User: What is the target?

Model: RNA polymerase subunit sigma-70 from Ruminococcus, possibly just one domain of it.

User: Here are the starting sequences.

Target: MTETELTTRHWLNRAFYADKKAKALEMLVRQCRERAEGLSRCSEGNDKGRSDGAENGTENALMKLAEMERKADAQRVEAVNVLAEIQTIISGLHDDDLEAVLIHRYILFHTIEQTAEIMNYHPNTVKSKVKKAIQKLCTEMS

Nanobody binder: QVQLQESGGGLVQAGGSLRLSCAASGNEKLIIVLGWYRQAPGKEREFVAAIWRKGTSAYADSVKGRFTISRDNAKNTVYLQMNSLKPEDTAVYYCASLIRNYWGQGTQVTVSS

In silico complex, binder last:
């Protein structure tokens, strides 16, 4: 496998990792929200005398929640943009079969085996078509 | 090594036109696919258009029909003709060698209403 082909495979995989990061950040937002809501309930339950320290902690937790929500939203947008970019570039192959194989592998995140089953190919045929498609993307497109 | 230099940015009124240029130099095997990205303040960088050495082009949906990418292989220069500009097109526009992670420094495009 050439350095050029490896670089192209990494470039195509960007959508998968952007999607995984977006999902991980969404999980962190849920944790931050739970903590902020827990602190708010504690502040409301302590309705006498000692709320200023709990209120400061609650305000800090809410600010962290808002920051994490902005990060998660930005990552979701990035993941959508990366998918759209890769799909647009794949469409430039002008080979319906190679395009479909790359869509299964890099847009739909299907494995070689899943792609083979869906497209009614042998897994080795899918591997060969992926290699051919990558070579077209990184060297020349007619 | 690849060097990419953008030019042609500026201020333009909505509905107007602007043409960006990107001069590429270096290893020709690293500049087979060239294109444009843009980044508005506070937003993520997004794909705009790409063109292969043989002239095949691809566009983001947001610019289809308004922007045209073209390439002069003798000069190793890529152009982005931007027509019917909208305030939403305001961004720093970057030339890039796609897949290879080479980037220009960017050129500012500002579209006033």
């Amino acid at each position: 496998m050439t350095e050029t082909e490896l670089t192209t495979r990494h470039w195509l995989n960007r959508a998968f990792y952007a999607d995984k990061k977006a999902k991980a950040l969404e999980m962190l937002v849920r944790q931050c929200r739970e903590r902020a809501e827990g602190l708010s309930r504690c502040s409301e339950g302590n309705d006498k005398g000692r709320s200023d320290g709990a209120e400061n902690g609650t305000e800090n937790a809410l600010m962290k929640l808002a920051e994490m929500e902005r990060k998660a939203d930005a990552q979701r947008v990035e993941a959508v943009n990366v998918l759209a970019e890769i799909q647009t570039i794949i469409s430039g192959l002008h080979d319906d079969d190679l395009e479909a194989v790359l869509i299964h592998r890099y847009i739909l995140f299907h494995t070689i085996e899943q792609t083979a089953e869906i497209m009614n190919y042998h897994p080795n045929t899918v591997k060969s078509k992926v290699k051919k498609a990558i070579q077209k993307l990184c060297t020349e497109m007619s | 090594q690849v060097q990419l230099q953008e030019s042609g940015g500026g201020l333009v009124q909505a509905g107007g036109s602007l043409r960006l240029s990107c001069a590429a130099s270096g290893n020709e095997k690293l500049i087979i696919v060239l294109g444009w990205y843009r980044q508005a303040p506070g937003k993520e960088r997004e794909f705009v258009a790409a063109i292969w050495r043989k002239g095949t082009s691809a566009y983001a949906d947001s610019v289809k029909g308004r922007f045209t990418i073209s390439r002069d292989n003798a000069k190793n220069t890529v152009y982005l003709q931007m027509n019917s500009l909208k305030p939403e097109d305001t961004a720093v526009y970057y030339c890039a060698s796609l897949i290879r992670n080479y980037w220009g420094q960017g050129t500012q495009v500002t579209v006033s209403s």

Where is the site?

Model: On a mostly helical surface that includes target T4 to W11, E85 to G92, and the C-terminal end. Numbering is sequential along each chain, without an antibody scheme, and every edit is to the binder. All structures and effects come from computation rather than experiment.

User: Tighter or looser predicted binding after W52L in CDR2?

Model: Much looser, with no reliable pose. Binder W52 rests on target I89 and M141, and in this setting the smaller leucine probably cannot replace that hydrophobic contact.

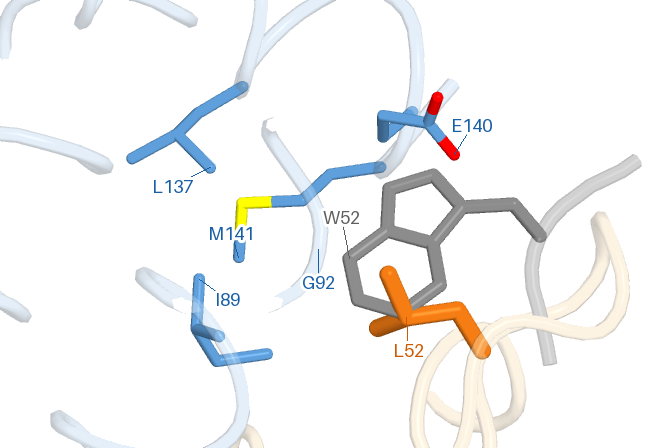
W52L near target I89 and M141, with the old side chain gray, the new one orange and target residues blue. In every panel, a dashed line is a polar contact in that particular model; the description keeps to bonds found in a majority of the models.

User: Is the A50I variant, also in CDR2, predicted to strengthen or weaken binding?

Model: To weaken it greatly, leaving no dependable pose. The alanine only grazes target I89, and there may be too little room for a branched replacement.

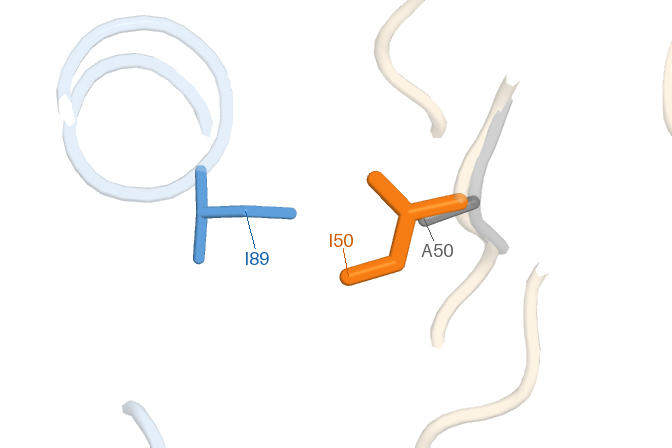
A50I laid onto the earlier pose, beside target I89.

User: Consider I99L in CDR3. Does it raise, lower or preserve predicted binding?

Model: Raises it, and this becomes the running best. Isoleucine lies against target T7, T8 and W11, while leucine keeps T8 and W11 and trades T7 for C138. Branching farther from the backbone may suit this spot between the target's two ends.

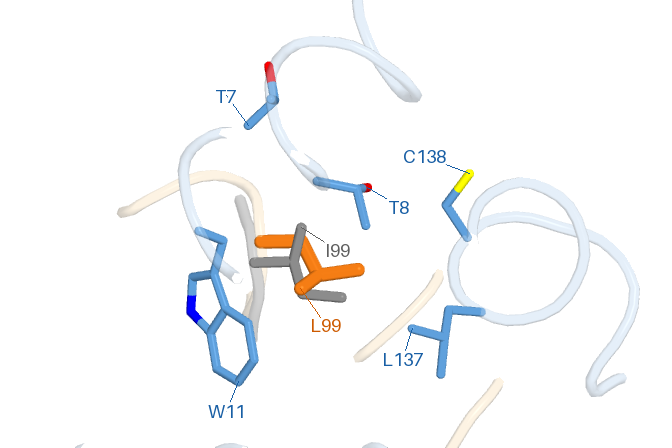
I99L with target T7, T8, W11 and C138.

User: Suppose I32N in CDR1 and R53M and T56Q in CDR2 were present. Would the predicted binding be poorer?

Model: Yes, far poorer, with no credible pose. In the running best, binder I32 brushes target C138, R53 brushes S142, and T56 sits on M141. No single edit can be blamed.

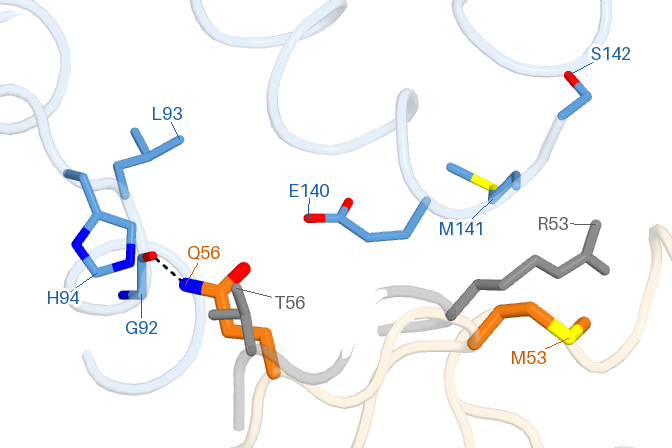
T56Q and R53M near target H94, E140, M141 and S142.

User: Tighter or looser in the model after W52L, now with L99 present?

Model: Much looser, again without a trustworthy pose. Here the tryptophan covers target I89, L137 and M141 and hydrogen-bonds to the L137 backbone. Leucine offers less surface and has no side-chain donor.

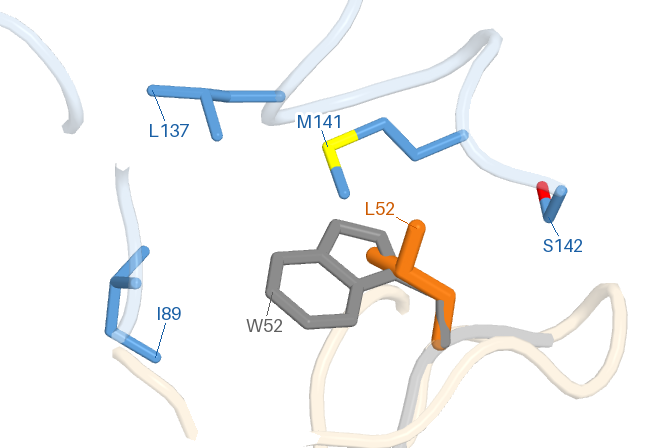
W52L laid onto the earlier pose, near target I89, L137 and M141.

User: Is L98G in CDR3 predicted to strengthen or weaken binding?

Model: To weaken it sharply, and the pose becomes uncertain. Binder L98 leans on target I89. Glycine removes that nonpolar contact and may also loosen the loop.

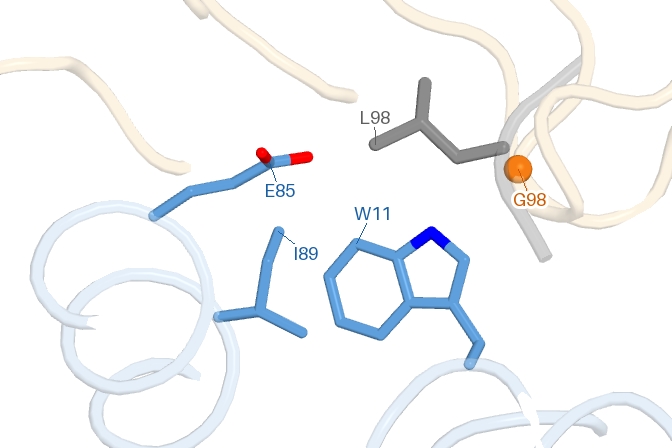
L98G laid onto the earlier pose, near target W11, E85 and I89.

User: Consider L99H. Does predicted binding rise, fall or hold?

Model: It falls steeply, and no convincing pose emerges. A polar, flat imidazole probably fits poorly where leucine nestles against target T8, W11 and C138.

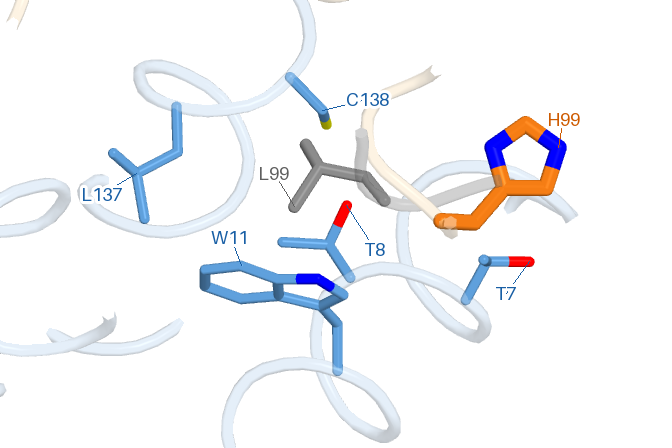
L99H laid onto the earlier pose, among target T8, W11 and C138.

User: Suppose K54N and T56V in CDR2 came with L99I. Would you expect a poorer binder?

Model: Yes, the prediction is much poorer, with no reliable pose. The edits disturb contacts with target S142, M141 and the T8/W11/C138 patch, respectively. Restoring isoleucine undoes an earlier gain, but its share of this loss is unknown.

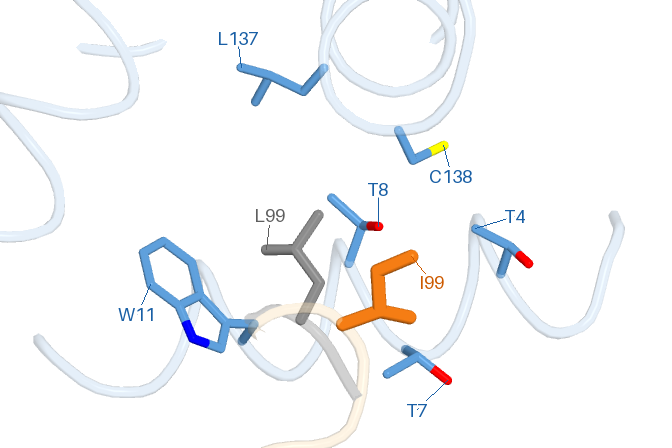
L99I laid onto the earlier pose, among target T7, T8, W11 and C138.

User: Tighter or looser predicted binding after K54Q alone?

Model: Much looser. Lysine touches target S142, whereas glutamine lies against E140 and hydrogen-bonds to it through the binder backbone. Other contacts form, but binder W52 loses target M141 and binder L99 loses target C138. Those losses may matter, as may removing a positive charge near the acidic C-terminal end.

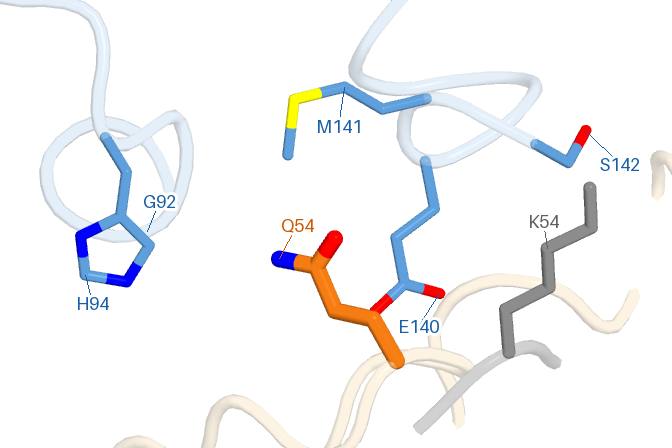
K54Q near target E140, M141 and S142.

User: Is A58V in CDR2 predicted to strengthen or weaken binding?

Model: To strengthen it greatly, making this the running best. Alanine hardly reaches target T88, while valine settles against it, and binder I32 gains contact with target E140. The extra methyl groups plausibly fill a gap beside the helix.

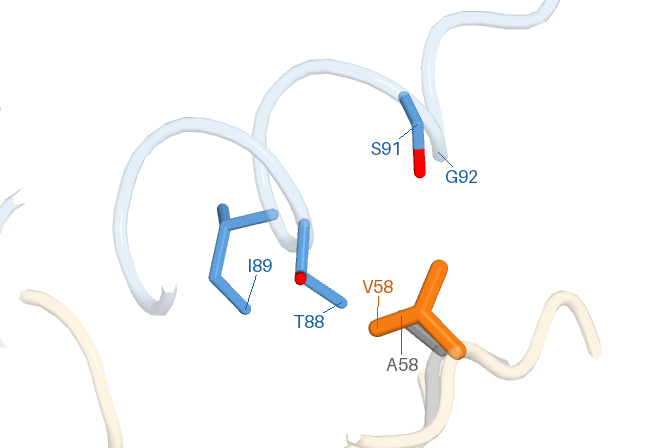
A58V beside target T88 and I89.

User: Consider I31K and V33A in CDR1, together with W52L. Do they raise, lower or preserve predicted binding?

Model: They raise it, and all three join the running best. The pose shifts. Position 31, previously without steady contact, now grazes target S142. Position 33 goes from brushing target L137 to resting on M141, with a backbone-to-backbone hydrogen bond to S142. Position 52 leaves target I89, L137 and M141 for G92 and E140.

Binder R53 swaps its salt bridge with target E140 for a backbone hydrogen bond, and binder I32 loses target T139 and E140. Binder T56 reaches target H94, and binder E44 reaches target V77. Smaller side chains may let the target's tail lie closer, which could explain why leucine is tolerated here, but no edit can take the credit alone.

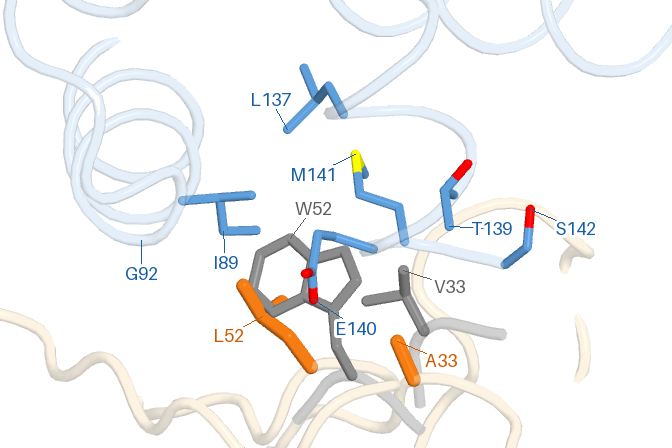
W52L and V33A near target G92, E140, M141 and S142.

User: Suppose K29V and L34M in CDR1 and R100Y in CDR3 were present. Would predicted binding suffer?

Model: No, it is about as good as before, so the running best stays. Positions 29 and 34 make no lasting target contact either way. Unlike the arginine, Y100 touches target S142, as does binder L99 now, and binder A33 adds a backbone bond to target M141. These additions bring no evident benefit.

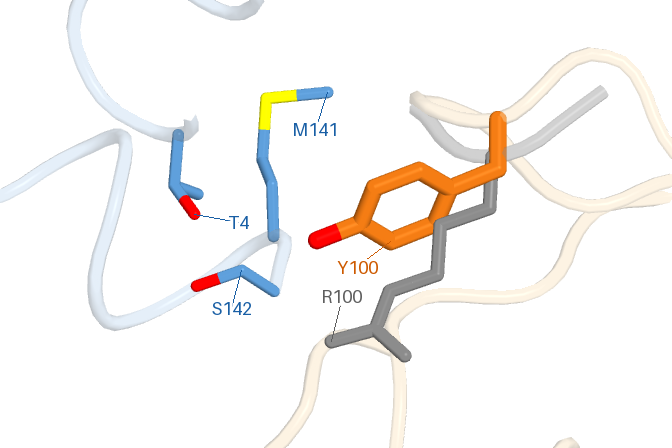
R100Y near target M141 and S142.

User: Tighter or looser in the model after L98G in the shifted pose?

Model: Much looser, with no dependable pose. Binder L98 now bridges target I89 and M141, so glycine presumably leaves a hole between them.

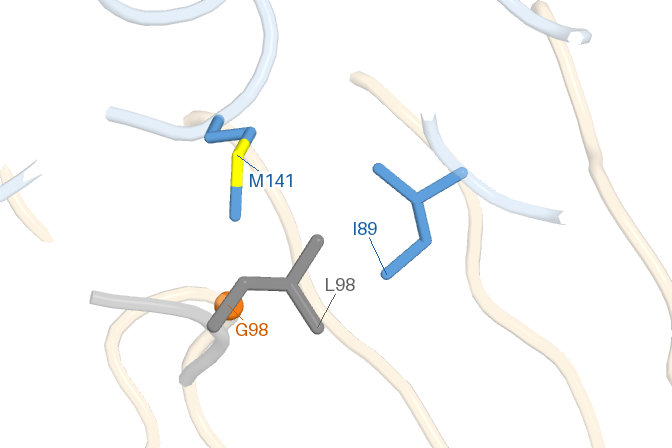
L98G laid onto the earlier pose, beside target I89 and M141.

User: Is the I32Y, L52S, R53S variant predicted to strengthen or weaken binding?

Model: To weaken it severely, leaving no credible pose. Binder I32 only skims target S142, but L52 lies on target G92 and E140, and R53 also holds E140. Two small polar serines may give up too much packing, though the bulky tyrosine could contribute.

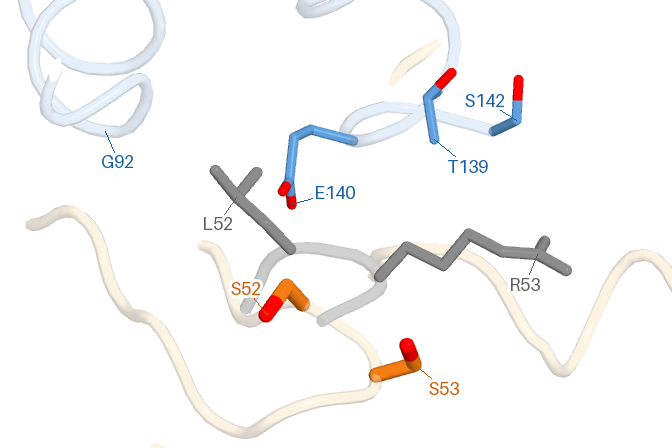
L52S and R53S laid onto the earlier pose, near target G92 and E140.

User: Consider L52S, R53A and Y59Q, all in CDR2. Does predicted binding rise, fall or hold?

Model: It falls a long way, and the binder adopts a different pose. Positions 52 and 53 leave target E140: S52 hydrogen-bonds to target E59 and touches M63, while A53 grazes E59. Position 59 goes from brushing target T88 to brushing R70. The new contacts apparently cannot replace the original site.

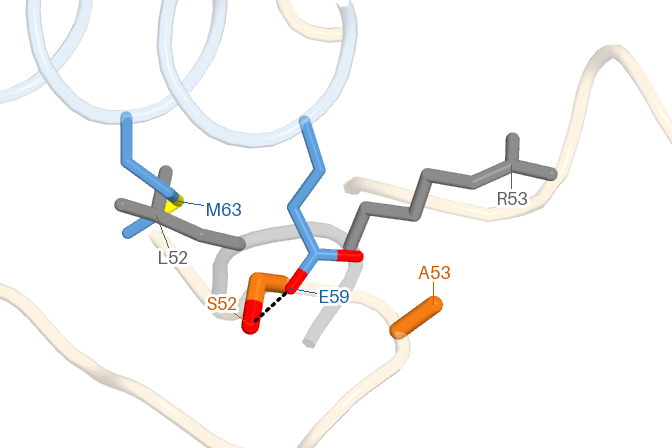
L52S and R53A near target E59 and M63, with the old binder laid onto the new pose.

User: Suppose T56V, V58D and L99P were present. Would the predicted binding be poorer?

Model: Yes, far poorer, without a convincing pose. Binder T56 meets target H94, V58 meets T88 and I89, and L99 meets T7, W11 and M141. Aspartate puts a charge on a largely nonpolar patch and proline constrains CDR3. Either could hurt, but the effects cannot be separated.

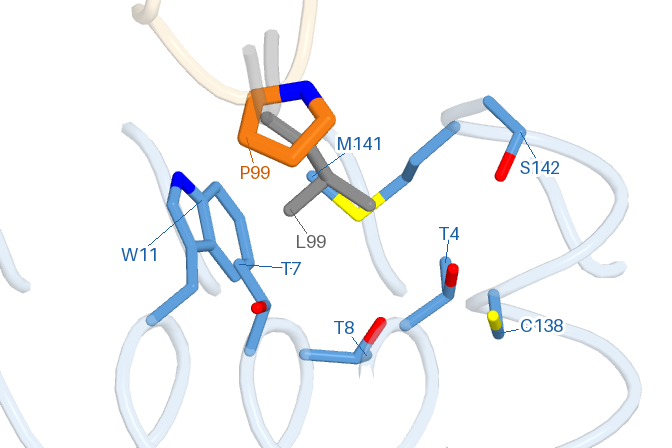
L99P laid onto the earlier pose, near target T7, W11 and M141.

User: Which design is best overall?

Model: The one carrying I31K, V33A, W52L, A58V and I99L. Its predicted binding is far better than the start's, and its interface is modelled with confidence.

Final sequence: QVQLQESGGGLVQAGGSLRLSCAASGNEKLKIALGWYRQAPGKEREFVAAILRKGTSVYADSVKGRFTISRDNAKNTVYLQMNSLKPEDTAVYYCASLLRNYWGQGTQVTVSS

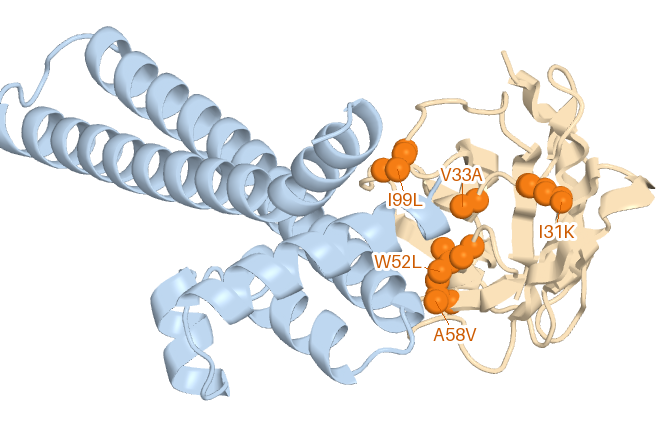
The final complex, with the target pale blue, the binder pale orange and changed side chains as orange spheres.

User: What does this target want from a binder?

Model: The predictions favor nonpolar cover over target T88, I89, M141 and W11. That means valine at binder position 58 and leucines at 98 and 99, alongside framework F47. Framework Y37 hydrogen-bonds to target E85, and the R45 backbone to target N81.

At the target's tail, they favor backbone hydrogen bonds from binder A33 to target S142, and from binder R53 and K54 to target E140. Position 52 depends on context: tryptophan suits the original pose, while leucine succeeds only in the shifted one, alongside K31 and A33.

They disfavor isoleucine at 50, glutamine at 54, glycine at 98 and histidine at 99. Serine at 52, aspartate at 58 and proline at 99 also look risky, though each appears only in combination with other edits.